Designing a minibinder against an HPt domain-containing protein

The target is an HPt domain-containing protein from Pseudomonadota.

Target sequence: MHYNPTEALERIDNDKGLLAMLISVFVKECPNYIGKLQSACDKQDLNALGDAAHNVKGASAAIGFEDCRKLAEELEVTCRQSGVKSIAHFESSTARLIAVLNQCETLLNDWAKKNAPERGEKRTPIRFLKFQVLNP

Starting binder sequence: SFKILSPDEMAKKLDEVKEKIDKEPNPMYALVLLYDFAPEFEKQSKALLKKYPGNEEVIEKLKEIFRKMYETFEKIIEKIFKLAQ

Predicted structure:
């Protein structure tokens, strides 16, 4: 498992402070992601499982956590397909995603500690709004 | 090849992005949707201002699109901060 958020940083204009904040939200939300995934899988509720996987996919994309995003996407696609796979297949796919969510905190937090600027103060919003002639 | 869009066409694209954002339950992904649009707006705005230098109507339409983008950004960020609580 590795974390290289280069593309996610480029999307947000290389704002490392914003990315570090998004990482902290992701890590804080991991228990909620896991709980919803596990509950939906236990109930064999493929709509809920697909929705839970979709949510993890979106959050992973926001921080560029590609290993997690790929697993979440695979689970979501499987949940949306006709021609139902075995419950063991869904259980295995869900367990792999939950394992990543349970194990990612140190990896993600280490990136934030090494790369985030020490700007603990309130900041002006992100420079993606760099079009200065239009900035009131 | 690159095609310059009118300010009205850009405003319509922002409205489409805002509809997707309004339907998105996860504010972290809503932020991705907005940032995917922002580079296109920046590129188009620079091209329009170069093609129509000093055109007040073009400038005002672009300012309104930017204001809407910024307001959308602030709403999303507020939602993300609430999750961090």

All structures and outcomes here are computed predictions, and none has been confirmed by experiment.

What happens when the binder takes the swaps M28Q/K46D/F66A/I80L? M28 rests against target L22, V25, A59 and A62, K46 against target F131, F66 against target L129 and L134 to P136, and I80 against target M21 and L22. The variant ranks about the same, so the starting design stays. Q28 hydrogen-bonds to target Y33 and L80 adds target V25, while D46 and A66 disengage. Gains may offset losses, or the lost contacts may matter little.

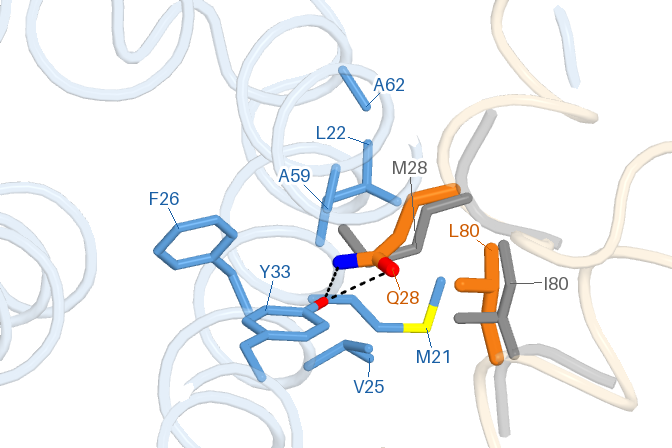
M28Q and I80L near target M21, L22, V25 and Y33, with old side chains gray, new ones orange and target residues blue. These views use one predicted model apiece and draw its polar contacts as dashes; a bond that most other predictions lack is treated as absent in the text.

How does V32I/D36L/F41M/F81R fare? In the binder's second helix, V32 touches target R11 and A62, D36 forms a salt bridge with that arginine, and F41 meets target L134. In the third, F81 meets target M21. The swaps are predicted to be tolerated, without gain, and are not kept. I32 adds target A61, M41 disengages, and R81 sits near the like charge of target R123. L36 still touches target R11, suggesting that the salt bridge is dispensable here.

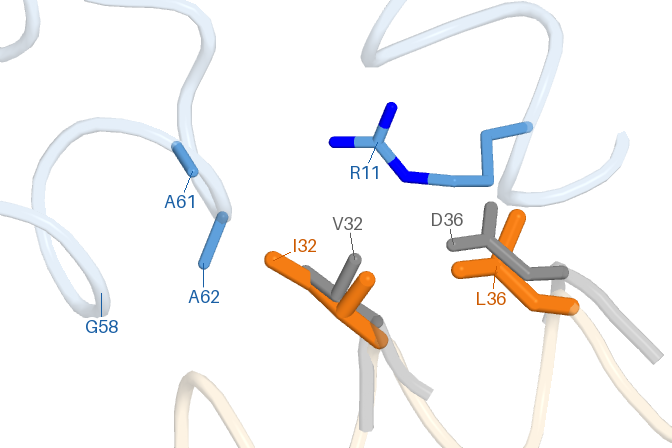
V32I and D36L beside target R11, A61 and A62.

What does Y29Q/F66L/F73L/L83Y do? Y29 covers target G58 and A61, F66 lies by target L129 and L134, F73 meets target P125, I126 and F128, and L83 meets target V25. This variant ranks far worse. Q29 keeps only target G58, L73 keeps only target F128, L66 grazes target V133, and Y83 shifts to target E29. Removing three aromatic rings probably thins the interface too much.

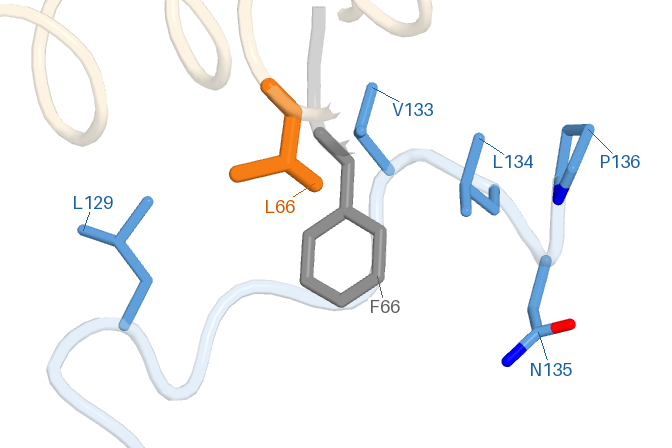
F66L with target L129, V133, L134, N135 and P136.

What about L33I/F73Y/I77M/A84L? L33 has no lasting contact, F73 lies along the target's P125 to F128 loop, I77 just reaches target L18, and A84 skims target V25 and K28. The variant ranks better and becomes the best design so far, carrying all four swaps forward. M77 settles against target L18, and L84 against target M21, S24 and V25. Y73 keeps target I126 and F128, while I33 remains unengaged. Fuller hydrophobic coverage of the target helix is a plausible reason, though no swap is tested alone.

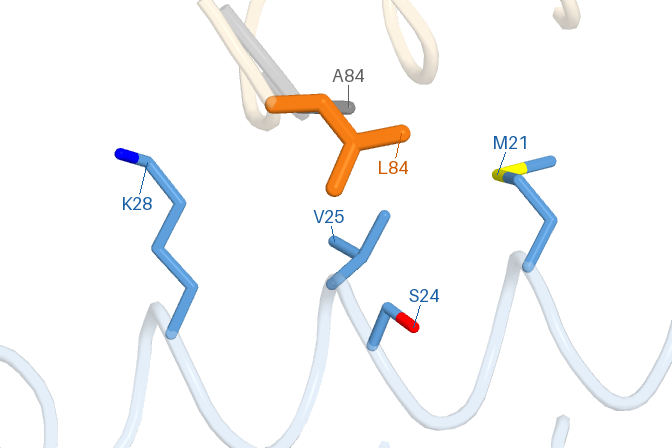
A84L with target M21, S24, V25 and K28.

How does this new design respond to M28E/L34Q/F41H/L84P? M28 occupies the patch of target L22, V25, A59 and A62, L34 and F41 touch target F128 and F131 respectively, and L84 covers target M21, S24 and V25. The combination is predicted to be very damaging. E28 retains only target A59, Q34 stays by target F128, and H41 and P84 disengage. A charge probably suits the nonpolar patch poorly, and proline may fray the helix end.

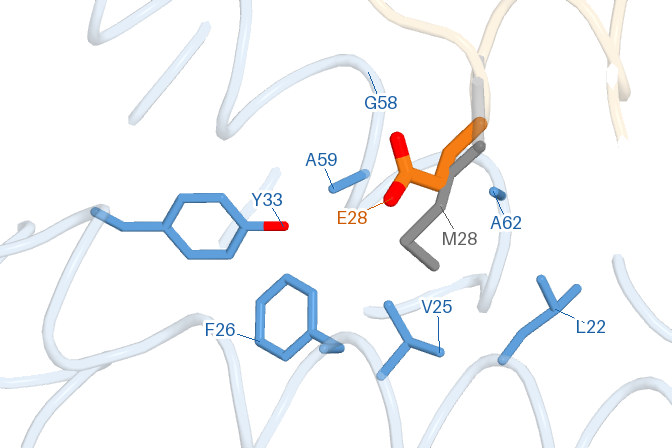
M28E among target L22, V25, A59 and A62.

Where does A38W/Y70V/Y73L/L83N land? A38 brushes target F128, both tyrosines lean on that ring, Y73 also meets target I126, and L83 touches target V25. It ranks far worse than the best design so far. W38 reaches target R127, F128 and F131, V70 and L73 still touch target F128, and N83 trades its nonpolar contact for a backbone hydrogen bond with target K28. The additions apparently cannot replace two rings and a leucine.

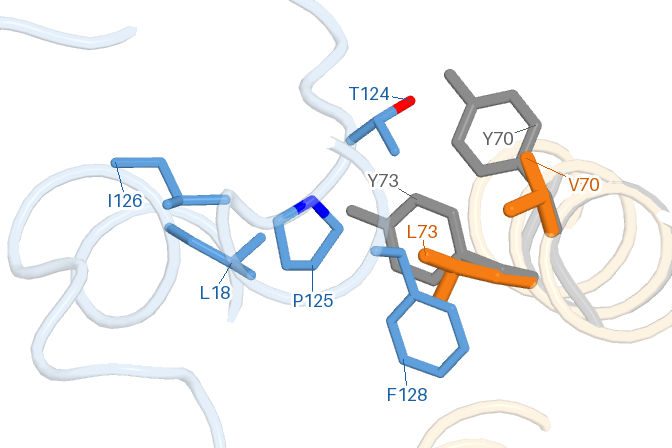
Y73L and Y70V near target P125, I126 and F128.

What follows from E24P/Y35F/L62P/L83E? E24 and L62 lightly contact target H54 and L134 respectively, Y35 sits against target R11, I12 and F128, and L83 against target V25. The swaps are predicted to be very harmful. The binder can no longer be placed reliably, so contacts offer no explanation. Proline at 62 may disrupt the third helix, since it cannot donate a backbone hydrogen bond.

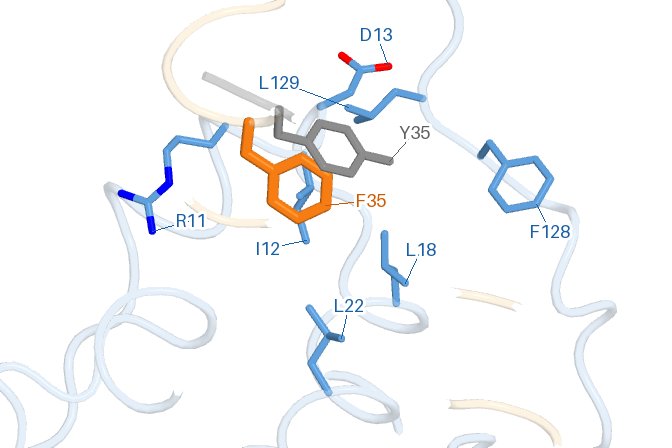
The site of Y35F, with target R11, I12 and F128.

How does N26G/A38Q/F66L/L83D compare? Binder loop residue N26 hydrogen-bonds to target N55, including its backbone. A38 skims target F128, F66 meets target L129, F131 and L134, and L83 meets target V25. The variant ranks worse. Although Q38 engages target R127 and F128, G26 loses the hydrogen bonds, L66 loses target L129, and D83 approaches target E29. Lost bonding and repulsion between the acids may both contribute.

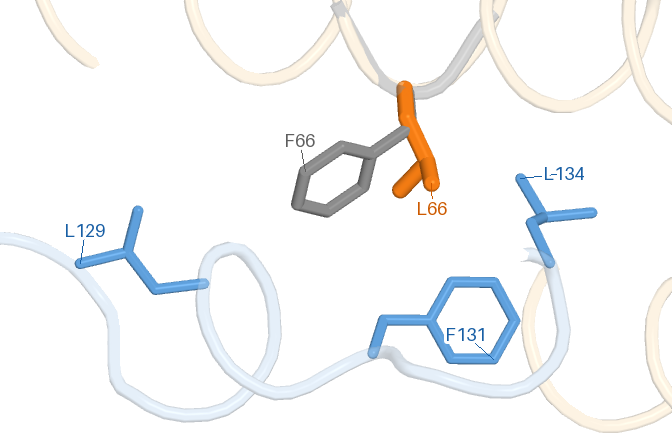
F66L with target L129, F131 and L134.

What is the effect of L34S/D36N/M69Q/I80Y? L34 and M69 both touch target F128, D36 pairs with target R11, and I80 rests on target M21 and L22. The set is predicted to be severely damaging. No dependable bound arrangement emerges, leaving the cause uncertain. Serine may strip nonpolar support from target F128, or tyrosine may crowd the target helix.

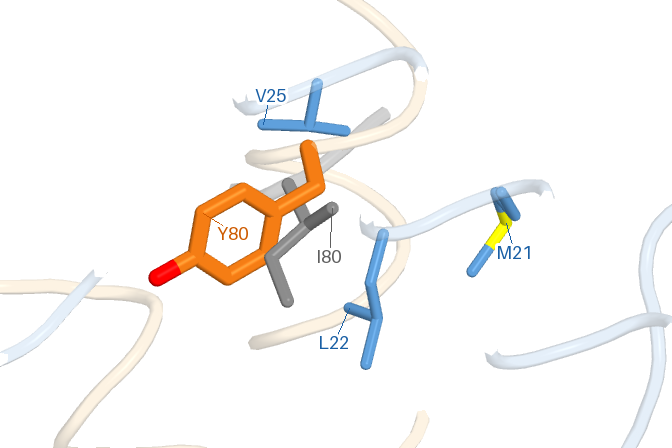
The site of I80Y, with target M21, L22 and V25.

What comes of E24D/K46G/M69E/Y73F? E24 grazes target H54, K46 now has no stable partner, and M69 and Y73 contact target F128, with Y73 also on target I126. The result ranks worse. D24 gains a hydrogen bond to target H54, and E69 and F73 both keep target F128, so the contacts do not readily explain it. Glycine may loosen the second helix, and a charge beside the target's ring may be costly.

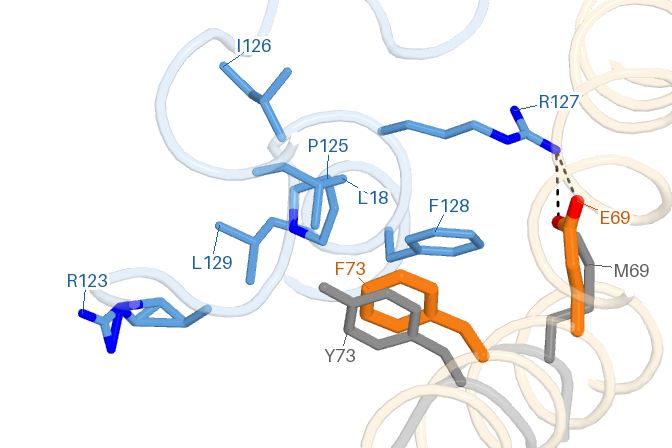
Y73F and M69E near target P125, I126 and F128.

How does L31P/Y35F/F66R/Y70T turn out? L31 touches target L22, Y35 target R11, I12 and F128, F66 target L129, F131 and L134, and Y70 target F128. These swaps are predicted to be very harmful. P31 disengages, F35 touches only target I12 and I126, and T70 moves to target L129. R66 hydrogen-bonds to target N135 and the F131 backbone, but this probably cannot offset lost packing and a proline in the second helix.

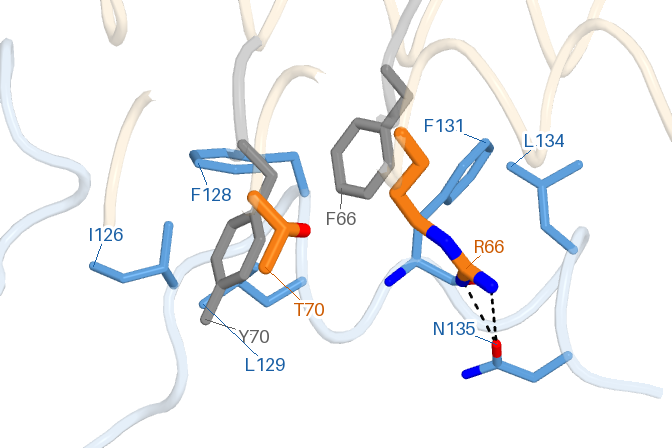
F66R and Y70T with target F128, L129, F131, L134 and N135.

What does E24L/Y29D/E42I/L62E bring? Y29 lies over target G58 and A61, E42 meets target F131, and E24 and L62 only skim target H54 and L134 respectively. The variant ranks far worse. D29 loses target A61, I42 moves to target R127 and F128, and L24 and E62 hold no partner. Glycine and alanine make a shallow surface that likely suits a broad ring better than a short acid.

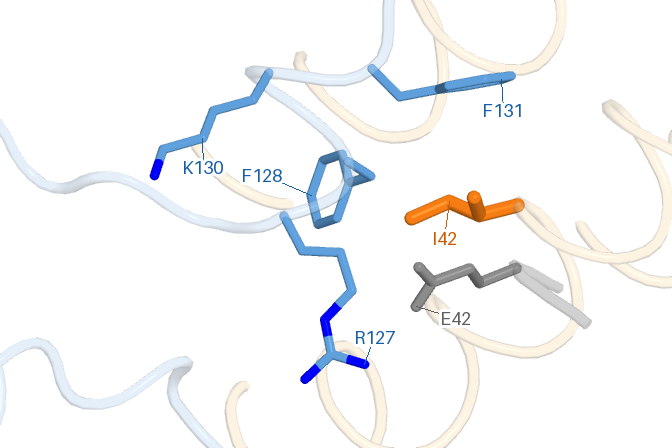
E42I beside target R127, F128, K130 and F131.

And N26S/Y35W/F41P/I80M? N26 bonds to target N55, Y35 contacts target R11, I12 and F128, F41 target F131, and I80 target M21 and L22. Together they are predicted to be highly damaging. S26 bonds to target E29 instead, W35 exchanges target R11 for A62, M80 exchanges target M21 for V25, and P41 loses contact. A helical proline and the lost link to target N55 are both plausible causes.

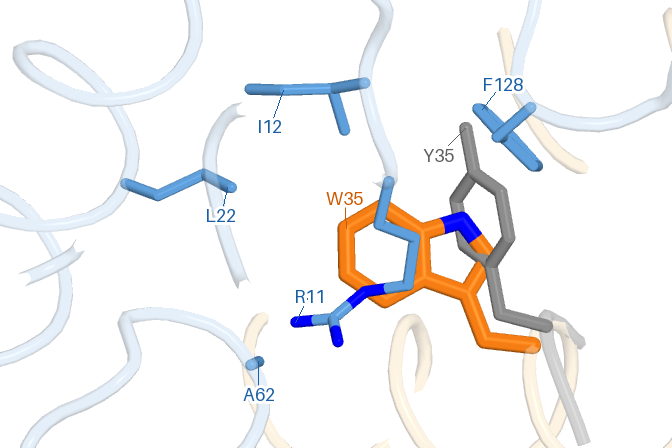
Y35W near target R11, I12, A62 and F128, with the old binder laid onto the new pose.

Where does E24V/L34K/F81H/L84H stand? E24 brushes target H54, L34 meets target F128, and F81 and L84 share target M21, with L84 also on target S24 and V25. It ranks far worse. V24 and K34 have no lasting contact, and H81 hardly reaches target M21. H84 forms hydrogen bonds with target S24 and K28, but these seem a poor exchange for the hydrophobic side chains.

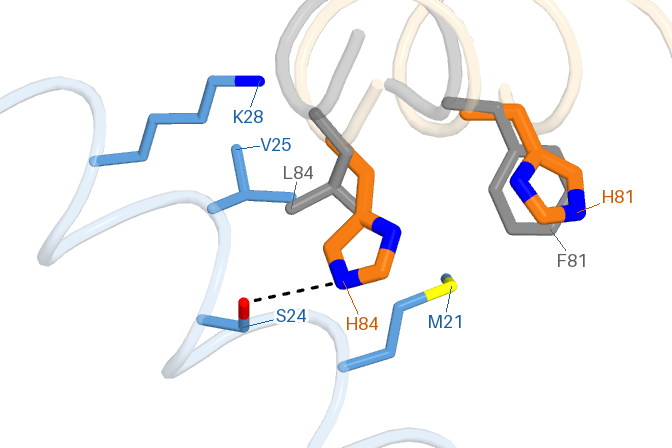
L84H and F81H with target M21, S24, V25 and K28.

What happens with M28S/V32I/M69Q/I80L? M28 spans target L22, V25, A59 and A62, V32 touches target R11 and A62, M69 target F128, and I80 target M21 and L22. The variant is predicted to be advantageous, and all four swaps enter the best design so far. S28 makes only glancing contact, I32 and Q69 keep the same partners, and L80 adds target V25. Binder P25 now meets target H54, and binder N26 gains target A59 while losing its bond to the target N55 backbone. A smaller residue at 28 may let this loop resettle, although no single swap can be credited.

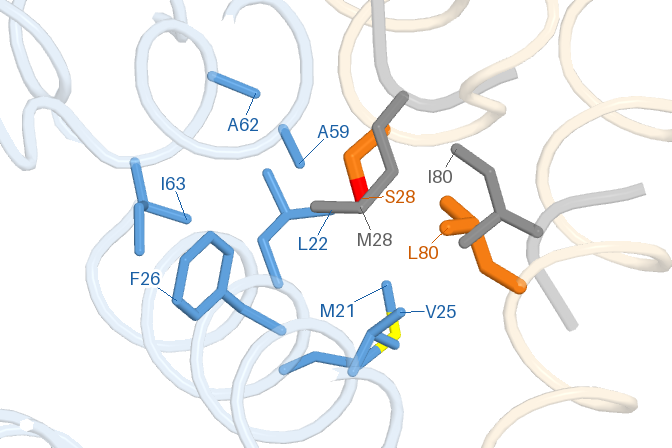
M28S and I80L among target M21, L22, V25, A59 and A62.

How does the updated design take P25F/N26M/S28M/Y70F? P25 rests on target H54, N26 hydrogen-bonds to target Y33 and N55, S28 skims target L22, V25 and A62, and Y70 touches target F128. The variant ranks far worse, and its placement on the target is unreliable. Methionine at 28 is compatible with earlier designs, so suspicion falls more on the added loop bulk and the loss of asparagine's amide.

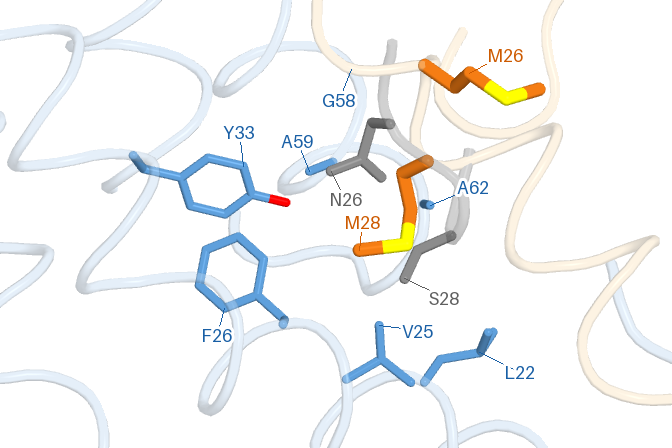
The sites of N26M and S28M, with target L22, V25, Y33 and A59.

What about N26M/S28D/L49F/I59V? N26 again starts bonded to target Y33 and N55, and S28 at the edge of the nonpolar patch. L49 contacts target F131, which I59 grazes. This combination is predicted to be harmful. M26 keeps both neighbors without the hydrogen bonds, D28 meets target A59 and A62, and F49 and V59 leave target F131. Binder D36 also loses its salt bridge. Missing polar bonds and an acid against alanines may explain the decline.

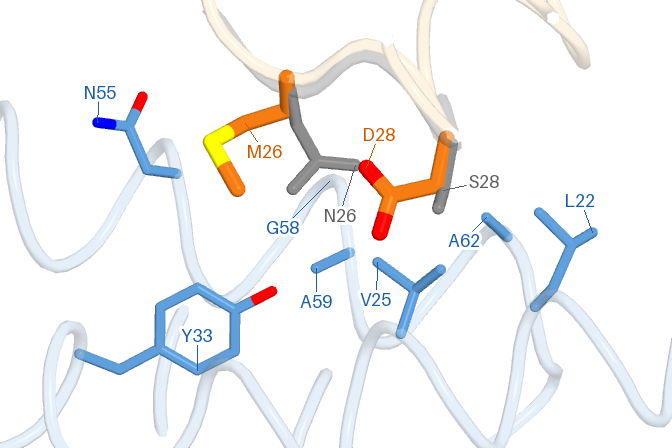
N26M and S28D near target Y33, N55, A59 and A62.

How does L34K/Y35F/F66W/L84Y fare? L34 touches target F128, Y35 target I12, D13, L18 and F128, F66 target F128 to F131 and L134, and L84 target M21, S24, V25 and K28. It ranks worse. K34 and Y84 keep the same partners, F35 trades target D13 for R127, and W66 retains only target F131. Since alanine at 66 is tolerated in an earlier variant, the shrunken contact may matter less than tryptophan's bulk, the new charge or the missing hydroxyl at 35.

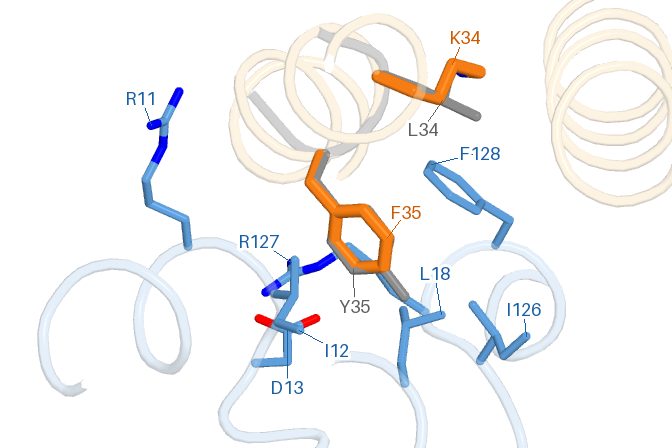
Y35F and L34K with target I12, D13, L18, R127 and F128.

The best design overall combines L33I/F73Y/I77M/A84L with M28S/V32I/M69Q/I80L. It ranks far better than the start, and its interface is predicted with confidence.

Final binder sequence: SFKILSPDEMAKKLDEVKEKIDKEPNPSYALIILYDFAPEFEKQSKALLKKYPGNEEVIEKLKEIFRKQYETYEKIMEKLFKLLQ

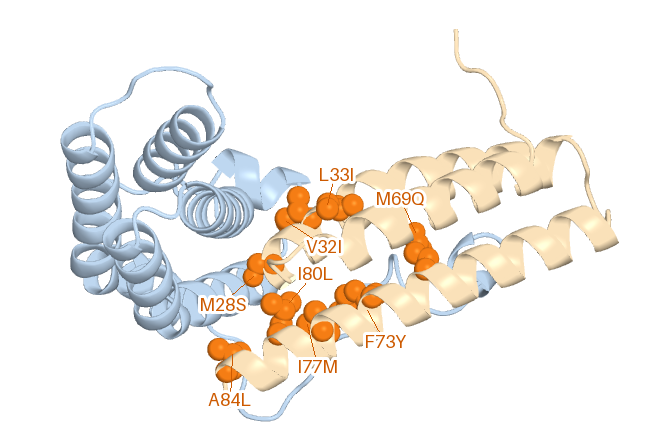
The whole final complex, with the target pale blue, the binder pale orange and side chains that differ from the start as orange spheres.

For this target, the predictions favor broad hydrophobic coverage, though grouped swaps make each positional preference an inference. The target helix bearing M21, L22 and V25 suits nonpolar binder residues M77, L80, F81, L83 and L84. Target F128 is best surrounded by binder L34 and tyrosines at 35, 70 and 73, with the more dispensable F66 extending to target F131 and L134. Around target N55 to A62, the favored binder residues are a hydrogen-bonding asparagine at 26, an uncharged residue such as serine at 28, a ring at 29 and a branched nonpolar side chain at 32.

The predictions disfavor prolines introduced into the binder's helices, acids at 28, 29 or 83, polar replacements for L34, and bulky residues at 25 and 26. They also suggest that an extra hydrogen bond seldom repays the loss of well-fitted hydrophobic contact.